Interviewer: The starting design is an antibody Fv: VH: QVQLVQSGAEVKKPGSSVKVSCKASGGTLSILPTHWVRQAPGQGLEWMGEIGPLDGITDYNQRFKGRVTITADESTSTAYMELSSLRSEDTAVYYCAREYLDESEKDSLIWGQGTLVTVSS VL: DIVMTQTPLSLSVTPGQPASISCRSSQSPLKYVDDKYIHWYLQKPGQSPQLLIYEVSNRASGVPDRFSGSGSGTDFTLKISRVEAEDVGVYYCMQTLPGPDTFGQGTKLEIK

Its target is an archaeal FeoA-like domain protein: MEDNLIPLSSLKKKTTGKITSIDGGHQIKKRLQAMGIYDGTYVSVKTKQPFHGPLTIEVRGTQMTIGRGMANKIRVEVIE

Here is the predicted structure of the unmutated complex.
Amino acid sequence: MEDNLIPLSSLKKKTTGKITSIDGGHQIKKRLQAMGIYDGTYVSVKTKQPFHGPLTIEVRGTQMTIGRGMANKIRVEVIE
Amino acid sequence: QVQLVQSGAEVKKPGSSVKVSCKASGGTLSILPTHWVRQAPGQGLEWMGEIGPLDGITDYNQRFKGRVTITADESTSTAYMELSSLRSEDTAVYYCAREYLDESEKDSLIWGQGTLVTVSS
Amino acid sequence: DIVMTQTPLSLSVTPGQPASISCRSSQSPLKYVDDKYIHWYLQKPGQSPQLLIYEVSNRASGVPDRFSGSGSGTDFTLKISRVEAEDVGVYYCMQTLPGPDTFGQGTKLEIK
């Protein structure tokens, strides 16, 4: 467990991460890619829910909602 | 008010499976995950896993080693938890729980009434 | 897995007196990981658990202001300023980040 390589769901709010890998099969990766989310994408977390509800994330200036389960499949390298 | 109603108590033999249902009524729960938690007699609470209705993705406590399967049917507002290869130590009350935001946008978590599953040989 | 350790495991309180329950996390805070996902529940006899406090210090809907939560790092506390008869039950702390979610062992509160 490295401090700067963590699941997107764990990323501290207002911190930017760079997606390094997506843990899942082809279907999960295809769904994320349709949302513009893939390896190398910069992402930040805007809001989280206390009991594993969805996250609001920002990708290239656009905010979107992503489920906590899907966010758990996304690994990020912390940039700040 | 939102309520979670679970299926009735079950008695099972070791090696079999059980599937517990959790139906939500009253209010909108479409984007909030459903959690499953169990409590063995006289013991504390144990988180089993969850399903996110937004993405349909499950997250399981590895302690169950693939014996638990959580599903949801959003058209009926019903979540399901199936536990297979039952053992006597799986005797417990099984709860579902869902997050709810009140009108003041304060978080709350509502719980089903619990389902007793007894595993005996 | 994160172990949440509660103390005391049993508490007997005279009505009107304060009560305090501690919860300690086995994991130190991580620099880039949110660390405020500590919650408190009450399970009254024969009932399902009910949420009291979420995210360390926020009272859930309908929870009286005599309940308060505090803490940081690995140490968290639930306080009841004046215990009432309806407060009898088992209190659990819970962490929801990182996974899997884990509960403390419970603290049974009784009226003496």

How does the design sit?

Designer: Both chains surround the target's Pro50, Phe51 and His52 loop. Heavy CDR2 reaches the helix around Gly69, while light CDR1 lies against Ser10 and Lys12. Binder residues are marked heavy or light, all others are the target's, and numbering is sequential along each chain. The structures and binding changes are all computed, not measured.

Interviewer: Heavy Leu32 grazes Pro54, and heavy Asp107 rests on Pro50. Heavy Leu32→Phe + heavy Asp107→Ile: keep, cut, or indifferent?

Designer: Keep; predicted binding improves, making this the incumbent, the design that new swaps build on. Heavy Phe32 meets Gln49 and Gly53, and heavy Ile107 covers Pro50 and Phe51. More nonpolar surface probably suits this loop, though neither swap is isolated.

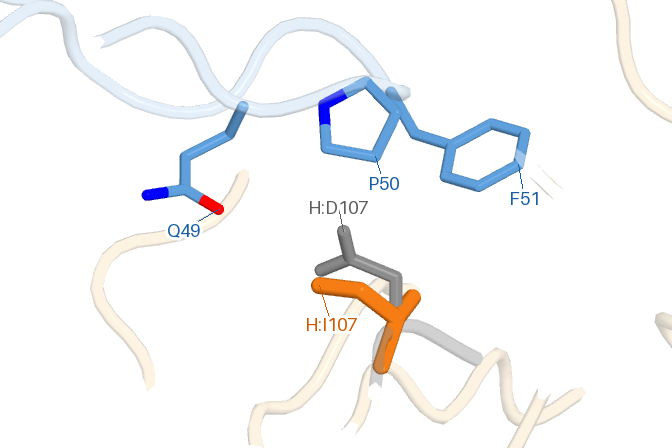
Heavy Asp107→Ile near Gln49, Pro50 and Phe51, with the old side chain gray, the new one orange and target residues blue. These views use one predicted model apiece and draw its polar contacts as dashes; a bond that most other predictions lack is treated as absent in the text.

Interviewer: Heavy Pro33 touches His52; heavy Ile57 touches Gly69, Met70 and Lys73. Is heavy Pro33→Leu + heavy Ile57→Leu beneficial, detrimental, or neutral?

Designer: Strongly detrimental in the prediction, so the incumbent stays. The candidate has no reliable placement from which to read contacts. Losing proline's rigidity may matter, but that is conjecture.

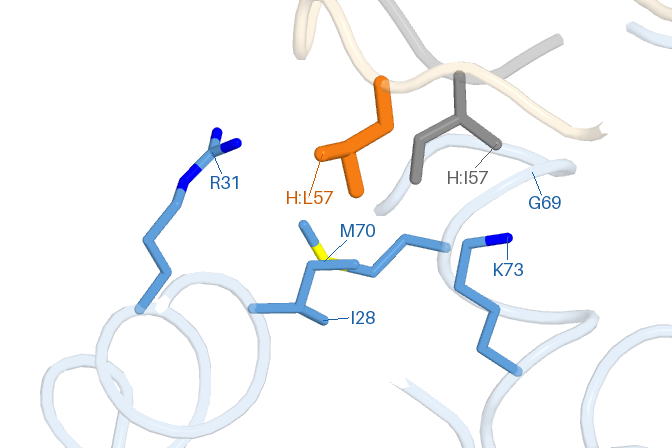
Heavy Ile57→Leu near the target's Gly69, Met70 and Lys73.

Interviewer: Heavy Glu50 hydrogen-bonds to His52. Classify heavy Glu50→Leu: enhancing, neutral, or detrimental?

Designer: Neutral for predicted affinity, and not adopted. Leucine still touches His52 without the hydrogen bond, suggesting that bond brings little net benefit.

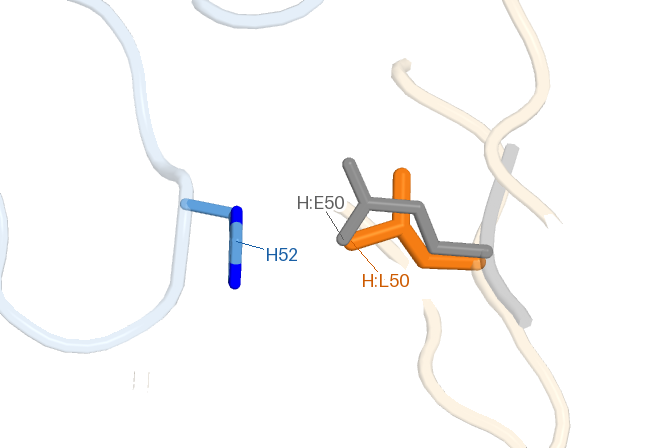
Heavy Glu50→Leu beside the target's His52.

Interviewer: Heavy Leu54 brushes Arg31. Heavy Glu99 contacts Pro50 and Phe51, bonding to the latter's backbone. Does heavy Leu54→Glu + heavy Glu99→Leu make a better or worse binder?

Designer: Neither; modelled binding is comparable, and the incumbent stands. Heavy Glu54 finds no stable partner, while heavy Leu99 keeps both contacts without the bond. The swaps could each be harmless, or could cancel.

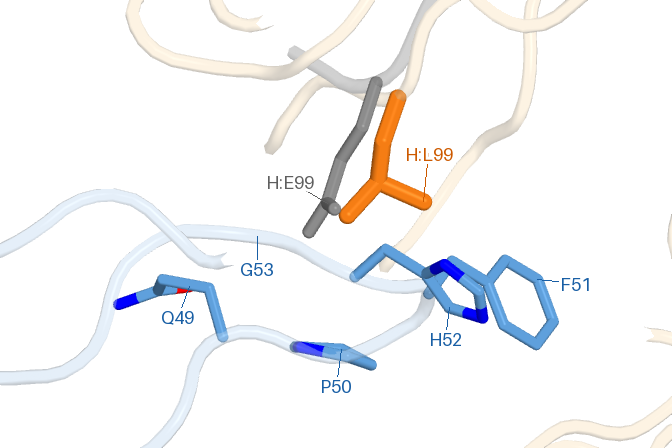
Heavy Glu99→Leu near the target's Pro50 and Phe51.

Interviewer: Light Tyr32 touches Asp3 and Val78, hydrogen-bonds to Glu80, and pairs backbones with Lys12. With light Tyr32→Lys, is binding tightened or loosened?

Designer: Loosened, by the prediction, so it is dropped. Lysine reaches Asp3, Asn4 and Val78 but loses both hydrogen bonds. The ring may help seat this loop.

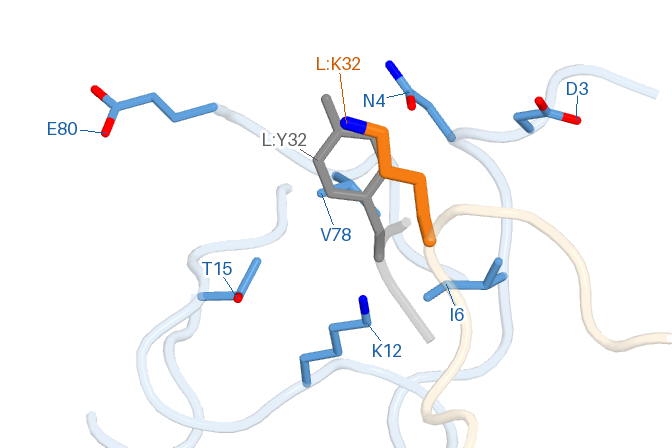
Light Tyr32→Lys near the target's Asp3, Lys12, Val78 and Glu80.

Interviewer: Heavy His35 bonds to Phe51's backbone and leans on His52. Would heavy His35→Thr hurt the grip?

Designer: No, binding is expected to hold steady, and the incumbent remains. The shorter threonine loses both contacts, so they appear dispensable here.

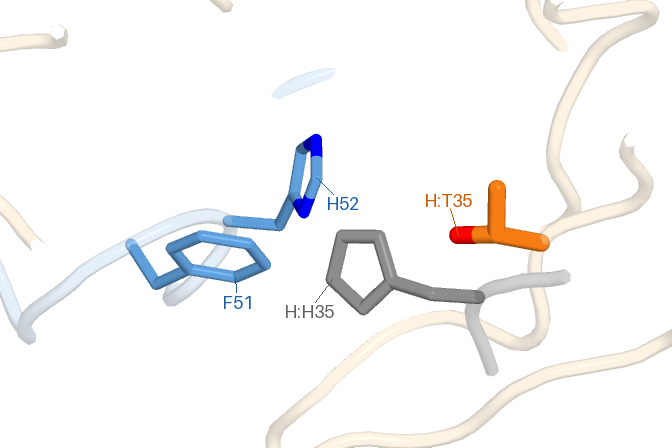
Heavy His35→Thr near the target's Phe51 and His52.

Interviewer: Light Tyr37 lies against Lys48 and Pro50. Your call on light Tyr37→Val: keep, cut, or indifferent?

Designer: Indifferent; computed binding is flat, so tyrosine stays. Valine makes no lasting contact, but light Leu30 picks up Asp3 and light Met94 picks up Phe51, perhaps compensating.

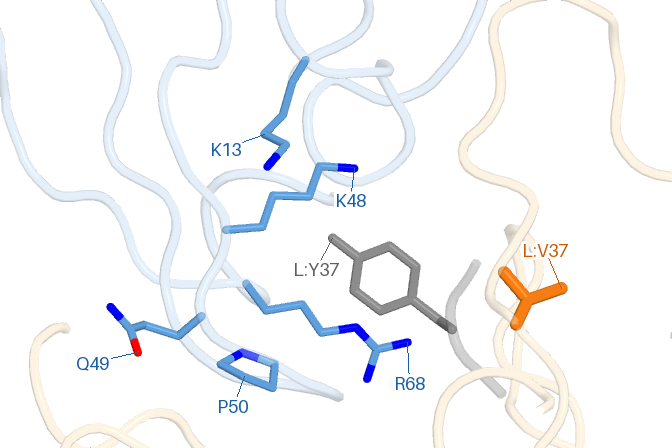
Light Tyr37→Val near the target's Lys48 and Pro50.

Interviewer: Heavy Ile57 sits against Gly69, Met70 and Lys73. Choose a label for heavy Ile57→Trp: beneficial, detrimental, or neutral.

Designer: Detrimental in the model, and discarded. Tryptophan gains Ile28 but gives up Gly69. It may be too bulky to nestle against the helix there.

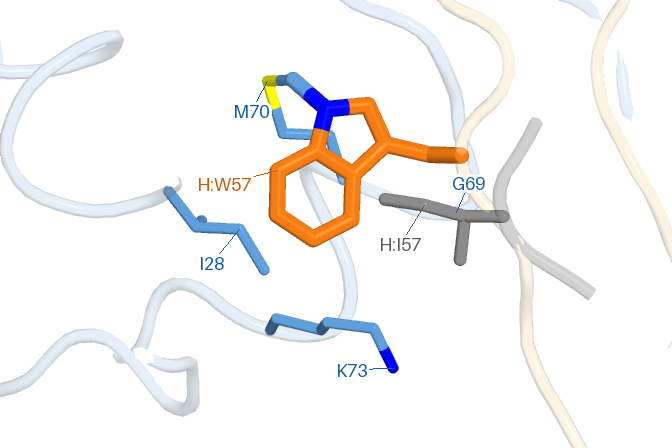
Heavy Ile57→Trp near the target's Ile28, Gly69, Met70 and Lys73.

Interviewer: Heavy Glu99 still touches Pro50 and bonds to Phe51's backbone. Is heavy Glu99→Val enhancing, neutral, or detrimental?

Designer: Enhancing, as predicted affinity goes, and it becomes the incumbent. Valine touches only Phe51, which light Met94 also meets, while heavy Phe32 gains Pro50. Removing charge beside an aromatic ring plausibly helps. The earlier leucine also removed it, but may fit less well or have been offset by its companion swap.

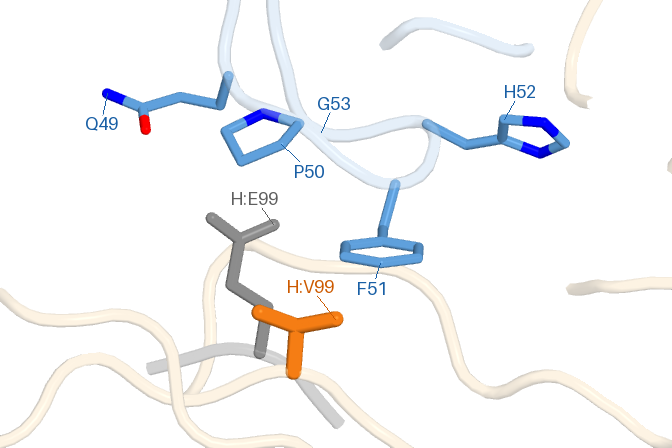
Heavy Glu99→Val near the target's Pro50 and Phe51.

Interviewer: Light Gly99 has no consistent partner. Does light Gly99→Thr make a better or worse binder?

Designer: Neither, in the prediction, so glycine stays. Threonine only skims His52 and Asn72, probably too lightly to matter.

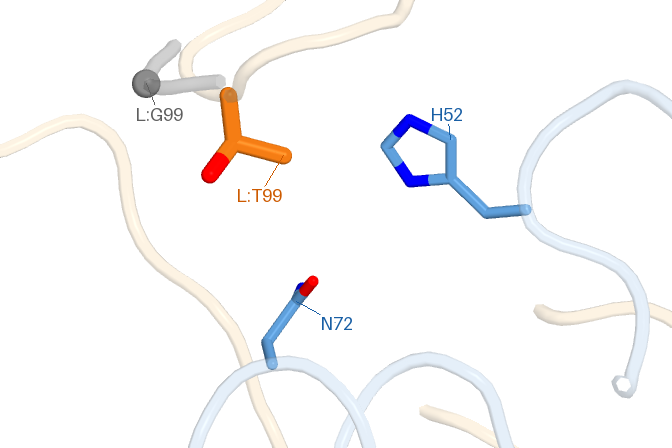
Light Gly99→Thr near the target's His52 and Asn72.

Interviewer: Heavy Ile31 touches Pro54, heavy Glu50 bonds to His52, heavy Ile57 meets Gly69 and Met70, and light Pro98 grazes Ser10. With heavy Ile31→Phe + heavy Glu50→Ser + heavy Ile57→Leu + light Pro98→Gln, is binding tightened or loosened?

Designer: Tightened, in the model; all four enter the incumbent. Heavy Phe31 keeps Pro54 and heavy Leu57 keeps Gly69, while heavy Ser50 and light Gln98 hold no stable contact. Heavy Leu54 gains Ile66 and Gly67, and heavy Asp55 bonds to Gly69's backbone. Heavy CDR2 may be settling better, but no single swap earns the credit.

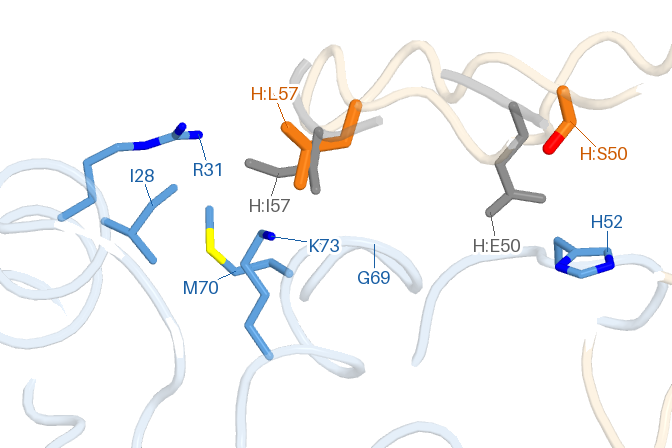
Heavy Ile57→Leu + heavy Glu50→Ser near the target's His52, Gly69 and Met70.

Interviewer: Heavy Leu54 now touches Ile66 and Gly67, light Val33 touches Ile6 and Ser10, light Leu97 lacks a regular partner, and light Asp101 bonds to His52. Would heavy Leu54→His + light Val33→Thr + light Leu97→Tyr + light Asp101→Val hurt the grip?

Designer: Yes, predicted binding weakens greatly, and none is kept. No dependable bound structure emerges, so contacts cannot explain the loss.

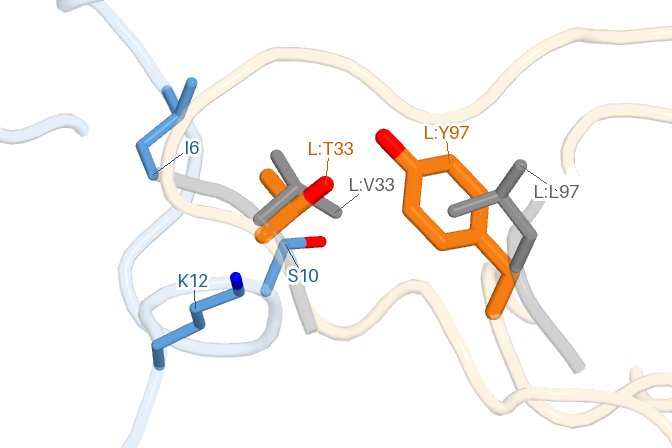
Light Val33→Thr + light Leu97→Tyr near the target's Ile6, Ser10 and Lys12.

Interviewer: Light Tyr32 touches Asn4, Val78 and Glu80 and pairs backbones with Lys12; light Asp101 bonds to His52. Light Tyr32→Val + light Asp101→Asn: keep, cut, or indifferent?

Designer: Cut; computed binding worsens sharply. Valine touches Ile6 and Val78 without the backbone bond, asparagine scarcely reaches His52, and light Asp35 loses its salt bridge to Lys12. Two anchors seem to loosen together.

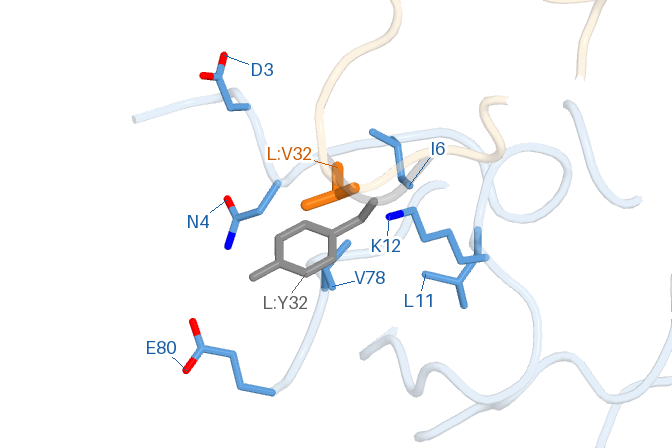
Light Tyr32→Val near the target's Ile6, Lys12 and Val78.

Interviewer: Heavy Gly52 makes no persistent contact. Label heavy Gly52→Tyr: beneficial, detrimental, or neutral.

Designer: Beneficial in the prediction, and it joins the incumbent. Tyrosine lies against Arg68 and Gly69, probably filling space that glycine leaves empty. Nearby contacts shift too: heavy Phe31 gains Gln49, and heavy Pro33 gains Gly53.

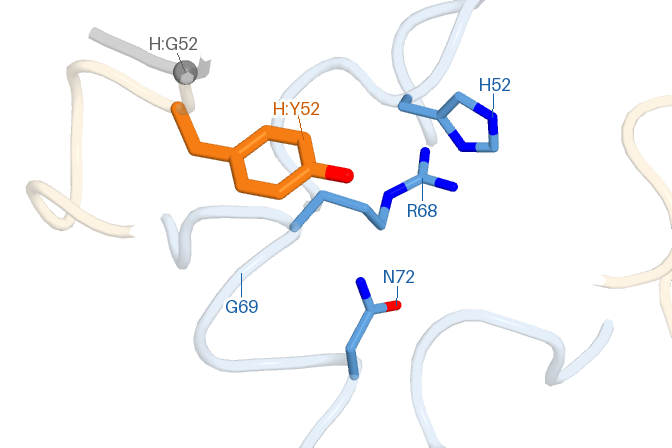
Heavy Gly52→Tyr near the target's Arg68 and Gly69.

Interviewer: Heavy Phe31 covers Gln49 and Pro54, light Asp35 pairs with Lys12, light Met94 touches Phe51, and light Asp101 bonds to His52. Classify heavy Phe31→Leu + light Asp35→Lys + light Met94→Phe + light Asp101→Pro: enhancing, neutral, or detrimental?

Designer: Severely detrimental to modelled affinity; the incumbent stands. Light Phe94 keeps Phe51, but heavy Leu31 only brushes Pro54, light Pro101 loses the His52 bond, and light Lys35 puts positive charge beside Lys12. Repulsion and lost contacts could both contribute.

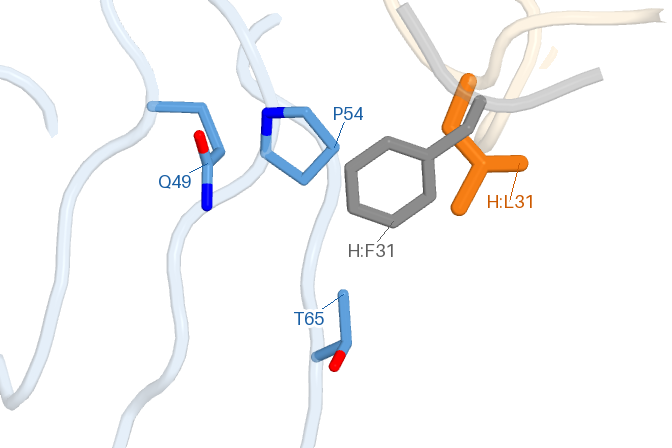
Heavy Phe31→Leu near the target's Gln49, Pro54 and Thr65.

Interviewer: Heavy Ser50 has no firm contact. Does restoring glutamate with heavy Ser50→Glu make a better or worse binder?

Designer: A much worse one, by the prediction, so serine stays. The His52 bond returns, yet heavy Phe31 loses Gln49, heavy Pro33 loses Gly53, and heavy Leu54 loses Pro54. Glutamate and leucine were comparable earlier, so size may be the trouble, especially with heavy Tyr52 now present.

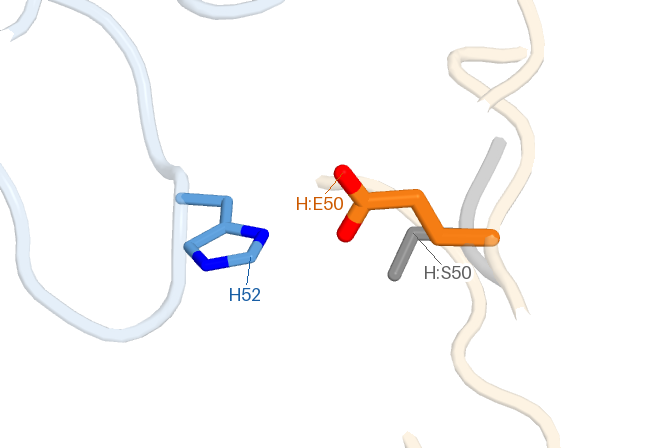
Heavy Ser50→Glu beside the target's His52.

Interviewer: Which design comes out best overall?

Designer: The incumbent, predicted to bind far better than the start: VH: QVQLVQSGAEVKKPGSSVKVSCKASGGTLSFFPTHWVRQAPGQGLEWMGSIYPLDGLTDYNQRFKGRVTITADESTSTAYMELSSLRSEDTAVYYCARVYLDESEKISLIWGQGTLVTVSS VL: DIVMTQTPLSLSVTPGQPASISCRSSQSPLKYVDDKYIHWYLQKPGQSPQLLIYEVSNRASGVPDRFSGSGSGTDFTLKISRVEAEDVGVYYCMQTLQGPDTFGQGTKLEIK

Its heavy chain carries Ile31→Phe + Leu32→Phe + Glu50→Ser + Gly52→Tyr + Ile57→Leu + Glu99→Val + Asp107→Ile, and its light chain carries Pro98→Gln.

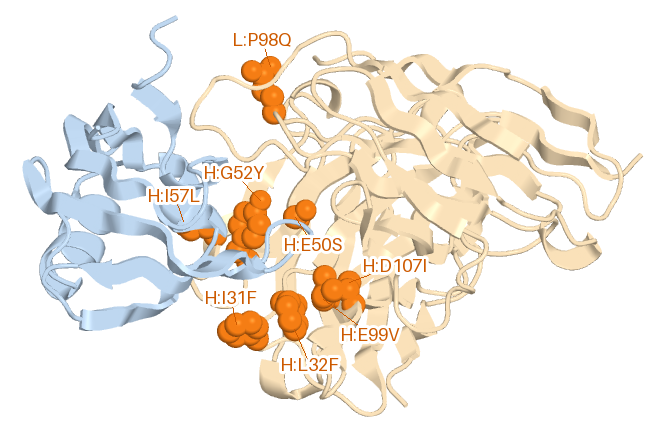
The whole final complex, with the target pale blue, the binder pale orange and side chains that differ from the start as orange spheres.

Interviewer: What does this target want from a binder?

Designer: The predictions favor nonpolar surroundings for Pro50 and Phe51, including heavy Val99, Ile107 and Leu109. They favor tyrosine at heavy 52, against Arg68 and Gly69, and a small side chain at heavy 50. Phenylalanines at heavy 31 and 32 fit near Gln49, and leucine at heavy 57 fits the helix, though these, like heavy Ile107, are supported only in combinations.

They also favor keeping light Tyr32 and light Asp35 at Lys12, and light Asp101 at His52. Every candidate replacing light Asp101 fares far worse, although none changes it alone. Avoid tryptophan at heavy 57, lysine at light 32, glutamate at heavy 50 or 99, and probably positive charge facing Lys12. In these models, a hydrogen bond to the central loop can be worth less than the packing around it.